Redesigning a minibinder against NADPH-dependent FMN reductase

The target is NADPH-dependent FMN reductase from Eubacteriales.

Target sequence: MKILLLNGSPKGEASDTLMLSKAFLDGMGRKYEQIDLIKKSIAPCMGCFSCWKKTPGKCVQRDDAAEMLHKIAGADLVIWSMPLYCYGMPSHVKALVDRLTPLTSNVQITDEGGNTHHETRGKIHARHMLISGCGFPDFEGNFDALVLQFKRLFGKDSPMILCVEAPILNVKEAEPIVLPYFEAIRRAGTEFGSKGTISGETMKFLTKPMLDPNVYRKICSV

Starting binder sequence: SEGHRMIEEQLRDADDEAAADLVILLREIRVLEERGRPEDEARIAELRRQVRDVYRGFGERAARR

This is the structural model for those sequences.
């Protein structure tokens, strides 16, 4: 099983969301390749569509996007690890997403909900998973745009772990509430590695804020 | 149930009181750290132990829910 961890944090190894993603993968107990997207040179898509016509399956731009396309196309699981920036993807992550166009063709098809998609090229069968975190205590409203985009890109059944109050993960004194959260993240990884899904009980724990939102807002205002 | 509702209210009240304590502790730590005096290091360490105790209380009450 080929697992690719795409670290979308501009902070690289100092990322809270990377810490969560590594804990999830530790729970899976499988080898993976980590790629720090901030270290890659990936220019914006020019919108030329040469990857559909003149060079099918290949972008004309010569940068690190070609390497990323090759690795993604060969993966069985791709974990997109990223903080929530301005209610969406960090800009350098979005640049890569725009450069995934060569994995599709100009053929338009309809999905189960009646929405139009471009047909995927070849035998690209990777599952895509989102692991994200934000500095707010609320799930509703904050992740909506990111989640909708991710589902439109990779499917409605894409697994997701969304961590509110993520800055607490680095507060040493908060270990009494942080360690149980990491234990639940590792359990999610174990369940996913063995069954391909995360249990409702584990997801229920992970969808609770570590601190009551009113408490969190008060301490963040200090 | 009424008994369950009463327990949840008591835990929430305890969390509200703990939150007020935590804010006071964090403000004192910030003031001492911004001054940067070496003689305050022992006081800062003690305050951080109290912060950890407050977080432990949050965790214990969360487990009772």
């Amino acid at each position: 099983m080929k697992i690719l961890l795409l670290n979308g944090s501009p902070k690289g190894e100092a990322s809270d969301t990377l810490m969560l993603s590594k804990a999830f993968l530790d729970g899976m107990g499988r080898k993976y390749e980590q790629i720090d997207l901030i270290k890659k040179s990936i220019a914006p898509c020019m919108g030329c569509f040469s990857c559909w016509k003149k060079t099918p399956g290949k972008c004309v731009q010569r940068d690190d996007a070609a390497e990323m396309l090759h690795k993604i196309a060969g993966a069985d699981l791709v974990i997109w690890s990223m903080p929530l920036y301005c209610y969406g993807m960090p800009s350098h992550v979005k640049a890569l997403v725009d450069r995934l166009t060569p994995l599709t063709s100009n053929v338009q098809i309809t999905d189960e909900g009646g929405n139009t998609h471009h047909e995927t090229r070849g035998k690209i069968h990777a599952r895509h998973m989102l692991i994200s975190g934000c500095g707010f205590p609320d799930f509703e409203g904050n992740f909506d745009a990111l989640v909708l985009q991710f589902k439109r890109l990779f499917g409605k059944d894409s697994p997701m772990i969304l961590c509110v109050e993520a800055p607490i993960l680095n507060v040493k004194e908060a270990e009494p509430i942080v360690l149980p959260y990491f234990e639940a993240i590792r359990r999610a990884g174990t369940e996913f590695g063995s069954k391909g899904t995360i249990s409702g009980e584990t997801m229920k724990f992970l969808t609770k804020p570590m601190l009551d939102p009113n408490v969190y807002r008060k301490i963040c205002s200090v | 149930s009424e008994g369950h509702r009463m327990i949840e209210e008591q835990l929430r009240d305890a969390d509200d009181e703990a939150a007020a304590d935590l804010v006071i502790l964090l403000r004192e730590i910030r003031v001492l750290e911004e001054r940067g005096r070496p003689e305050d290091e022992a006081r800062i360490a003690e305050l951080r132990r109290q912060v950890r105790d407050v977080y432990r209380g949050f965790g214990e009450r969360a487990a009772r829910r």

Every structure and effect described here comes from computational prediction, and none has been measured.

1. The binder substitutions Leu22Ala, Val23Arg, Tyr55Phe and Gly59Ile are predicted to diminish binding. Phe55 keeps the tyrosine's contacts, and Ile59 settles against target Pro176 and Ile177. On the first helix, however, Arg23 trades nonpolar contact with target Lys218 and Val222 for a backbone hydrogen bond to Ser221, while binder Leu26 and Arg30 lose their partners. These losses may outweigh gains elsewhere. The starting design remains the running best.

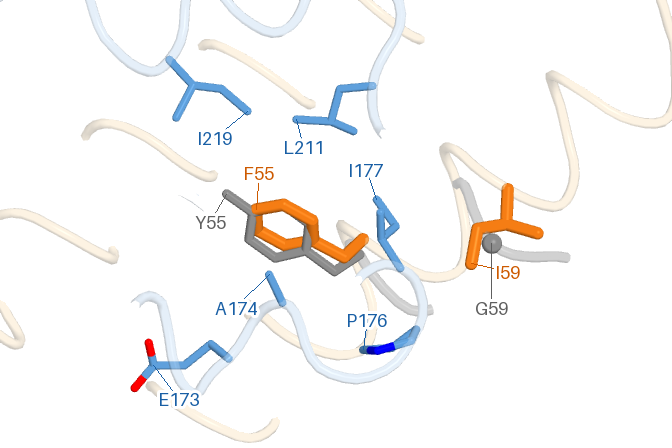
Tyr55Phe and Gly59Ile near target Pro176, Ile177 and Leu211, with old side chains in gray, new ones in orange and target residues in blue. These views use one predicted model apiece and draw its polar contacts as dashes; the text counts only contacts that most of the models share.

2. With Ala19Phe, Val23Gln, Arg48Asn and Tyr55Asp, predicted affinity falls sharply, and the binder cannot be placed reliably. In the running best, Tyr55 lies across target Glu173, Ala174, Pro176, Ile177 and Leu211. Aspartate would put a small, charged group on this largely nonpolar patch, and Asn48 cannot reproduce the arginine's salt bridge to Glu173. Either could contribute.

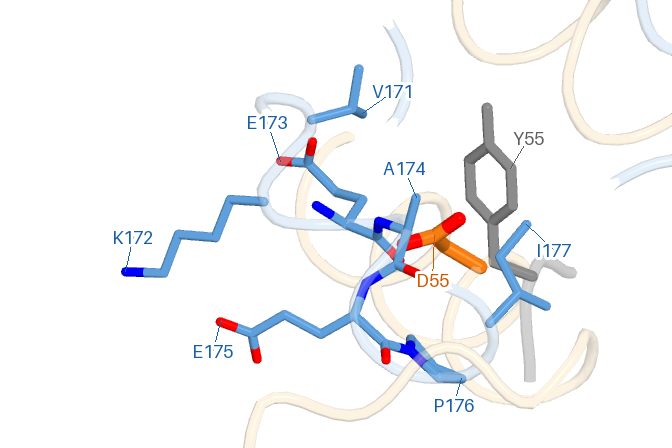
Tyr55Asp, overlaid on the earlier pose, beside target Val171 through Ile177.

3. Leu22Lys and Arg52Val together are predicted to be very harmful, leaving no dependable binding geometry. Binder Leu22 normally rests against target Ile219, where a charge would probably be costly to bury. Valine at 52 gives up the arginine's salt bridge to target Glu175 and has less reach toward Glu173 and Pro176.

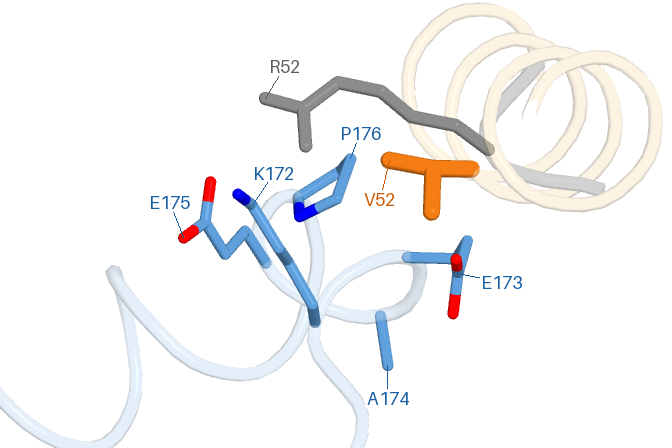
Arg52Val, overlaid on the earlier pose, near target Glu173, Glu175 and Pro176.

4. Ala20Asp and Ala62Lys are predicted to boost binding. Neither alanine makes lasting contact with the target. Asp20 now forms a salt bridge with target Lys218, and Lys62 donates a hydrogen bond to the backbone of target Pro209. Each helix thus gains a polar link without giving up a contacting side chain, though the benefit cannot be divided between them. This design becomes the running best.

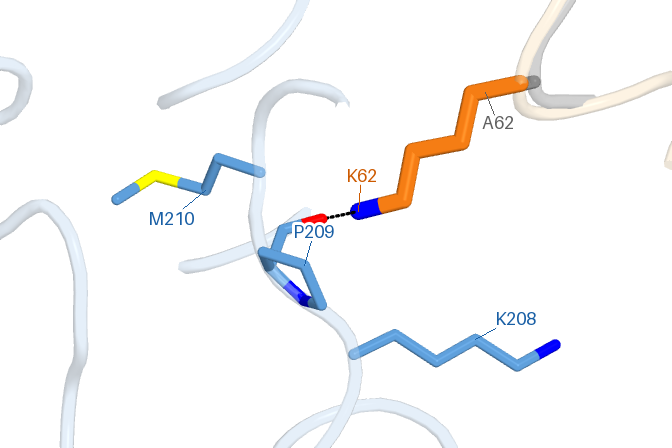
Ala62Lys beside target Lys208, Pro209 and Met210.

5. Predicted affinity is much lower with Arg27Glu, Tyr55Glu, Phe58Tyr and Lys62Glu, and the arrangement of the complex becomes uncertain. Glu55 would replace the binder's central ring with a negative charge near target Glu173. Glu62 cannot donate the hydrogen bond to Pro209, and Tyr58 adds a hydroxyl where phenylalanine meets the target's nonpolar Leu211 and Val215.

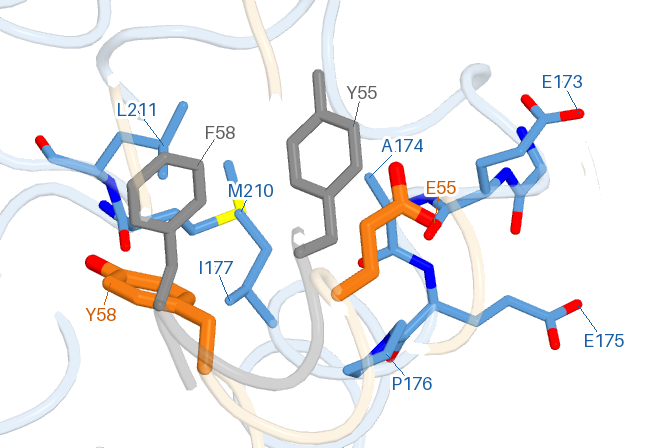
Tyr55Glu and Phe58Tyr, overlaid on the earlier pose, near target Glu173, Ile177 and Leu211.

6. Ala19Trp, Arg48Gln, Arg52Glu and Lys62Arg are predicted to diminish binding greatly. No trustworthy pose emerges, so any explanation rests on the earlier contacts. Binder Ala19 sits against target Val215, where tryptophan may not fit. Both replaced arginines contact target Glu173, and making one neutral and the other negative could turn attraction into repulsion.

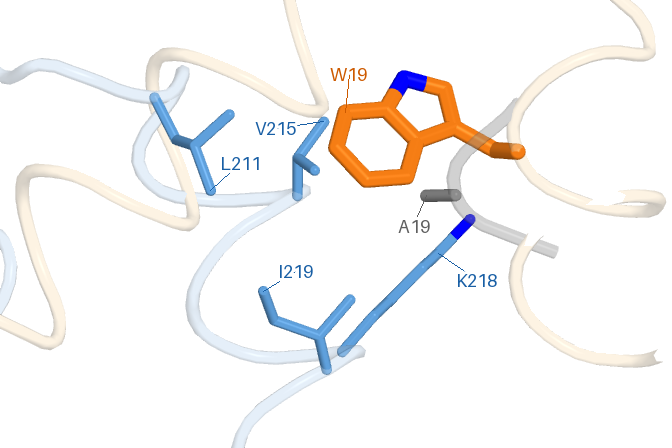
Ala19Trp, overlaid on the earlier pose, near target Val215, Lys218 and Ile219.

7. The combination of Val23Gly, Val51His, Arg52Asn and Tyr55Val brings a steep fall in predicted affinity, with no well-defined complex. Glycine removes the side chain that meets target Lys218, Ile219 and Val222, and it tends to destabilize helices. Val55 is nonpolar but probably too small to cover what the tyrosine covers, while His51 and Asn52 alter the surface facing target Glu173.

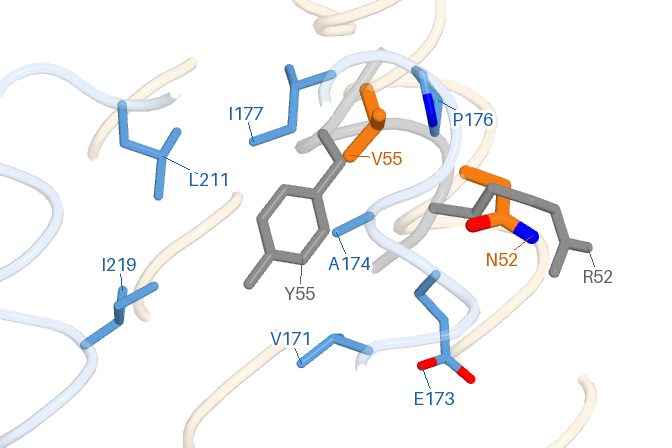
Tyr55Val and Arg52Asn, overlaid on the earlier pose, near target Glu173, Pro176 and Ile177.

8. For Asp20Ala, Ile24Ala, Arg27Gln and Arg56Glu, predicted affinity is lower. Binder position 24 stays clear of the target, Gln27 gains contact with target Val222, and Glu56 still lies against Pro176. The evident loss is the salt bridge from Asp20 to target Lys218. That suggests the bridge is useful, although reversing the charge at 56 near an acidic stretch of the target may also matter.

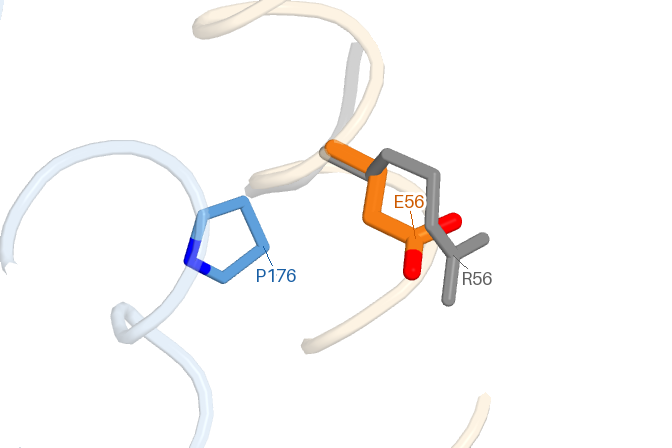
Arg56Glu beside target Pro176.

9. Ala19Gln, Asp20Gly, Tyr55Trp and Lys62Glu are predicted to be strongly harmful, and the binder's position is unresolved. The substitutions at 20 and 62 remove the groups that bond to target Lys218 and Pro209, while Gln19 brings a longer, polar side chain up against Val215. With so much disturbed, this design says little about tryptophan at 55 by itself.

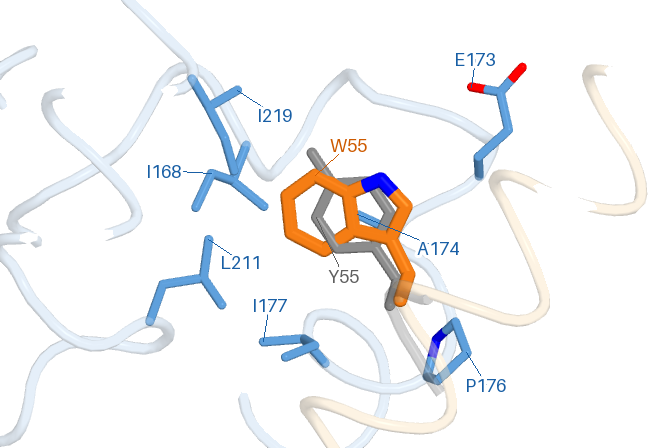
Tyr55Trp among target Ile168, Pro176, Ile177, Leu211 and Ile219.

10. His4Arg and Val51Lys leave predicted affinity about the same. Binder position 4 has no lasting target contact with either residue. Lys51 keeps the valine's contact with target Glu173 and adds a salt bridge, while binder Tyr55 slips away from Pro176. A new salt bridge need not bring a net gain, perhaps because both charges must shed water to pair. The running best stays as it is.

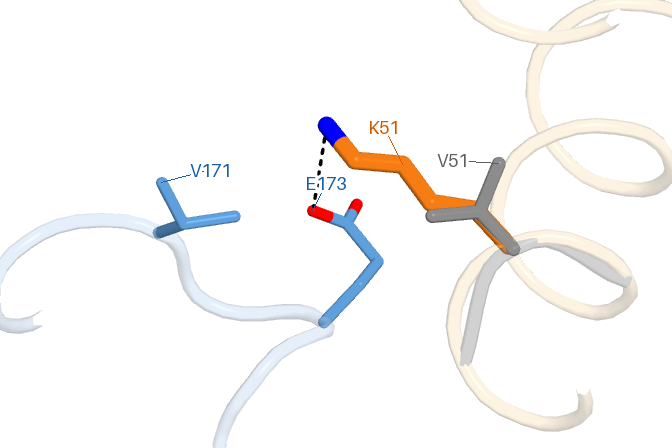
Val51Lys near target Val171 and Glu173.

11. Predicted affinity falls a long way with Asp15Ser, Val23Ile, Arg27Met and Arg30Leu, and no reliable placement is found. Binder Asp15 and Arg27 only graze the target. Leu30, however, cannot make the arginine's hydrogen bond to the backbone of target Val222, and Ile23 might crowd Lys218, Ile219 and Val222. A more hydrophobic face is not automatically a better match.

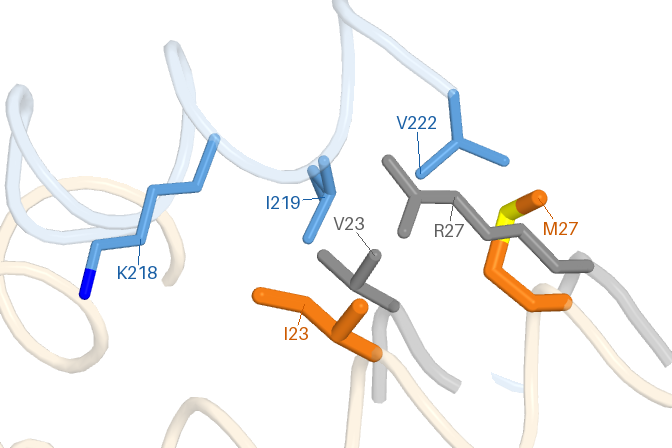
Val23Ile and Arg27Met, overlaid on the earlier pose, near target Lys218, Ile219 and Val222.

12. Asp16Glu, Leu22Ile, Arg56His and Lys62Tyr are predicted to be harmful. Ile22 and His56 keep their contacts with target Ile219 and Pro176, respectively, but Glu16 brings its negative charge close to target Asp212. Tyr62 leans on target Phe205 and Lys208 instead of bonding to Pro209, and binder Tyr55 loses touch with Pro176. Repulsion and the missing hydrogen bond are both plausible causes.

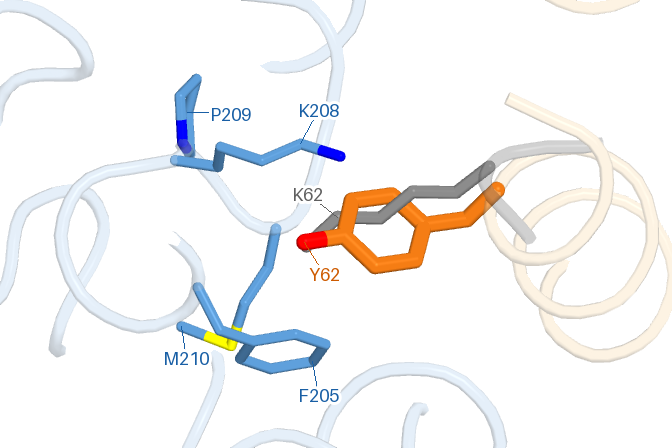
Lys62Tyr near target Phe205, Lys208, Pro209 and Met210.

13. Gln10Arg and Arg52Tyr are predicted to be harmless, with no clear gain. Binder position 10 remains outside the interface. In the running best, Arg52 touches target Glu173 without a salt bridge, and Tyr52 keeps that contact while extending to Pro176. A ring apparently serves as well as a positive charge here. Neither substitution is carried forward from this design.

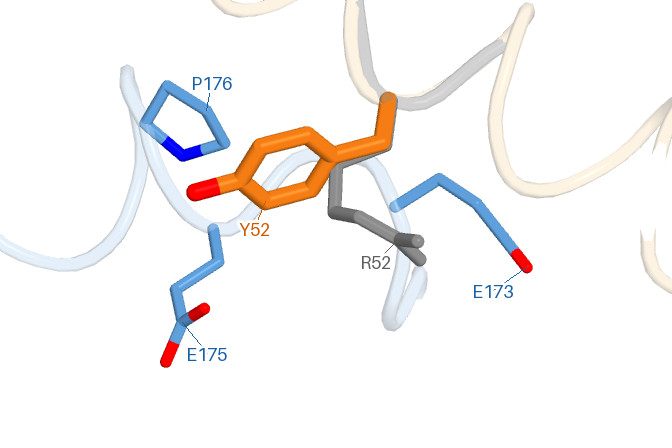
Arg52Tyr beside target Glu173, Glu175 and Pro176.

14. With Tyr55Phe and Arg56Lys, predicted affinity is essentially unchanged. Phe55 meets the same target residues as the tyrosine, from Glu173 to Leu211, and Lys56 takes over the contact with Pro176. This suggests that position 55 relies on its ring and can spare the hydroxyl. The running best is retained.

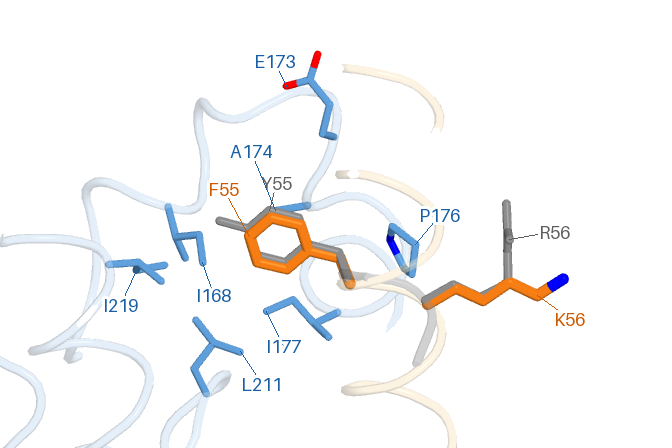
Tyr55Phe and Arg56Lys near target Glu173, Pro176, Ile177 and Leu211.

15. Predicted affinity rises with Glu17Arg, Val51Lys, Arg52Tyr and Gly59Ala. Lys51 forms a salt bridge with target Glu173, Tyr52 spans Glu173 and Pro176, and Ala59 rests on Pro176 and Ile177, which glycine only brushes. Binder Lys62 adds a hydrogen bond to the backbone of Met210, while Tyr55 lets go of Pro176. Arg17 makes no lasting contact.

Since Lys51 and Tyr52 bring no gain in designs 10 and 13, the benefit may come from their combination, from Arg17 indirectly, or from Ala59, which both fills space and favors a helix. All four substitutions enter the running best.

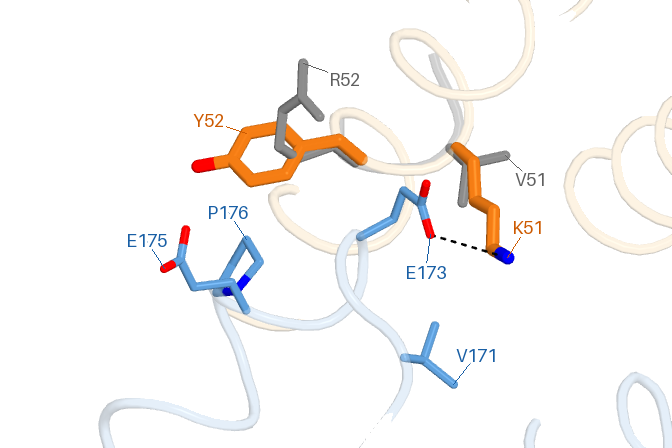
Arg52Tyr and Val51Lys near target Val171, Glu173, Glu175 and Pro176.

16. Ala19Gly, Asp20Asn, Arg48Tyr and Arg56Leu lower predicted affinity. Gly19 retains little of the alanine's contact with target Val215 and Lys218. Asn20 reduces the salt bridge with Lys218 to a hydrogen bond, and Tyr48 touches Glu173 without pairing with its charge. Leu56 still meets Pro176, but binder Ala59 loses Ile177. The design appears to weaken charge pairing and close fit together.

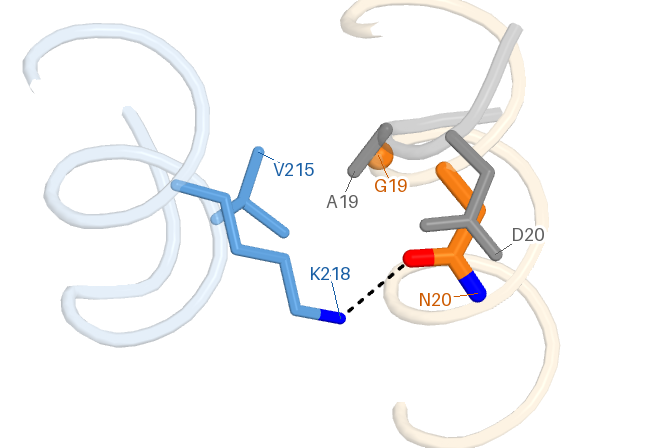
Ala19Gly and Asp20Asn beside target Val215 and Lys218.

17. Lys51Asn and Arg56Thr are predicted to diminish binding. Asn51 touches target Glu173 but forms no salt bridge, Thr56 stays against Pro176, and binder Tyr55 regains Pro176. Because uncharged valine does about as well as lysine in design 10, the lost bridge may not be the whole explanation. Two positive charges leave an acidic neighborhood, and both replacements are less suited to a helix.

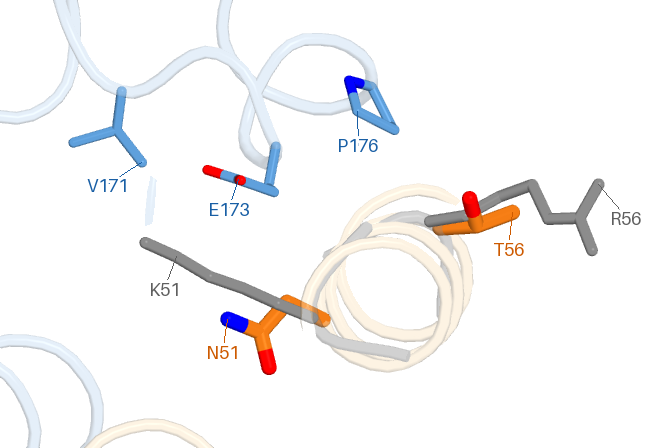
Lys51Asn and Arg56Thr near target Val171, Glu173 and Pro176.

18. With Asp20Pro, Leu26Lys, Lys51Phe and Tyr55Phe, predicted affinity is far lower. Pro20 loses the salt bridge to target Lys218 and may distort the first helix. Lys26 bonds to the backbone of target Ile219 but places a charge beside nonpolar Ile219 and Val222. Phe51 gives up the bridge to Glu173, and binder Lys62 loses its bond to Met210. Phe55, tolerated in design 14, keeps its contacts, adds Pro176 and seems the least likely cause.

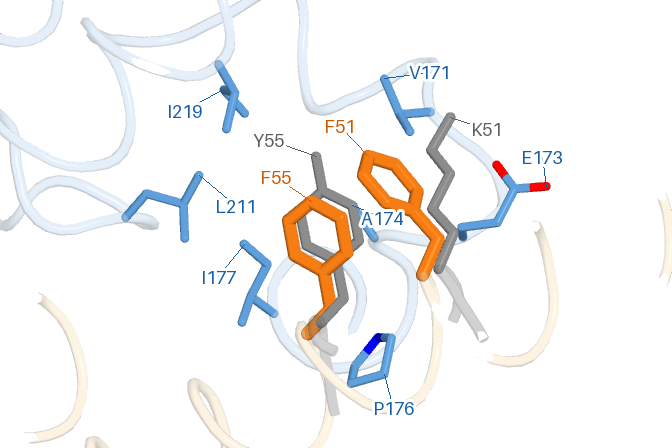
Tyr55Phe and Lys51Phe near target Val171, Glu173, Pro176 and Ile177.

The overall best is design 15, which carries Glu17Arg, Ala20Asp, Val51Lys, Arg52Tyr, Gly59Ala and Ala62Lys. Its predicted affinity is much higher than that of the starting design, and its interface is modelled with confidence.

Final binder sequence: SEGHRMIEEQLRDADDRAADDLVILLREIRVLEERGRPEDEARIAELRRQKYDVYRGFAERKARR

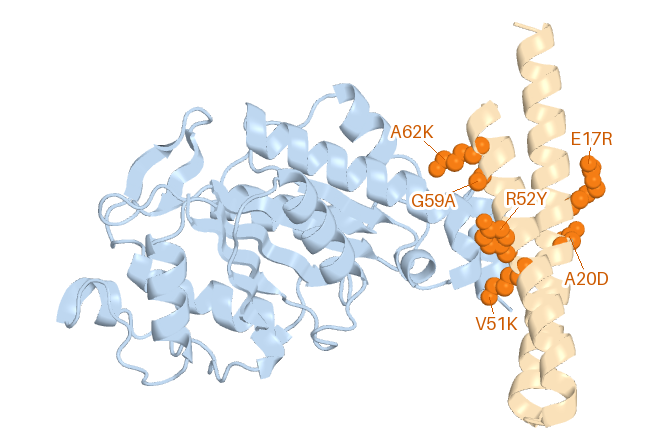
The whole final complex, with the target in pale blue, the binder in pale orange and the side chains that differ from the start as orange spheres.

Against this target, the predictions favor a nonpolar center edged with well-placed charges. On the binder's first helix, that means small Ala19 against target Val215, with Leu22, Val23 and Leu26 around target Ile219 and Val222. On the second, it means tyrosine or phenylalanine at 55 over target Ala174, Ile177 and Leu211, with Phe58 against Leu211 and Val215. Tyr52, a long basic residue at 56 and Ala59 enclose target Pro176.

At the edges, the favored pattern pairs binder Asp20 with target Lys218, and binder Arg48 and Lys51 with target Glu173. Long hydrogen bond donors reach the target's backbone, Arg30 at Val222 and Lys62 at Pro209 and Met210.

Most substitutions are tested in groups, so the cautions are inferences. The predictions favor avoiding small or acidic residues at 55, bulk at 19, charges at 22, 23 and 26, and glycine or proline along the first helix's contact face. They also favor keeping added negative charge away from target Glu173 and Asp212, and preserving the polar links at binder positions 20, 30, 48 and 62.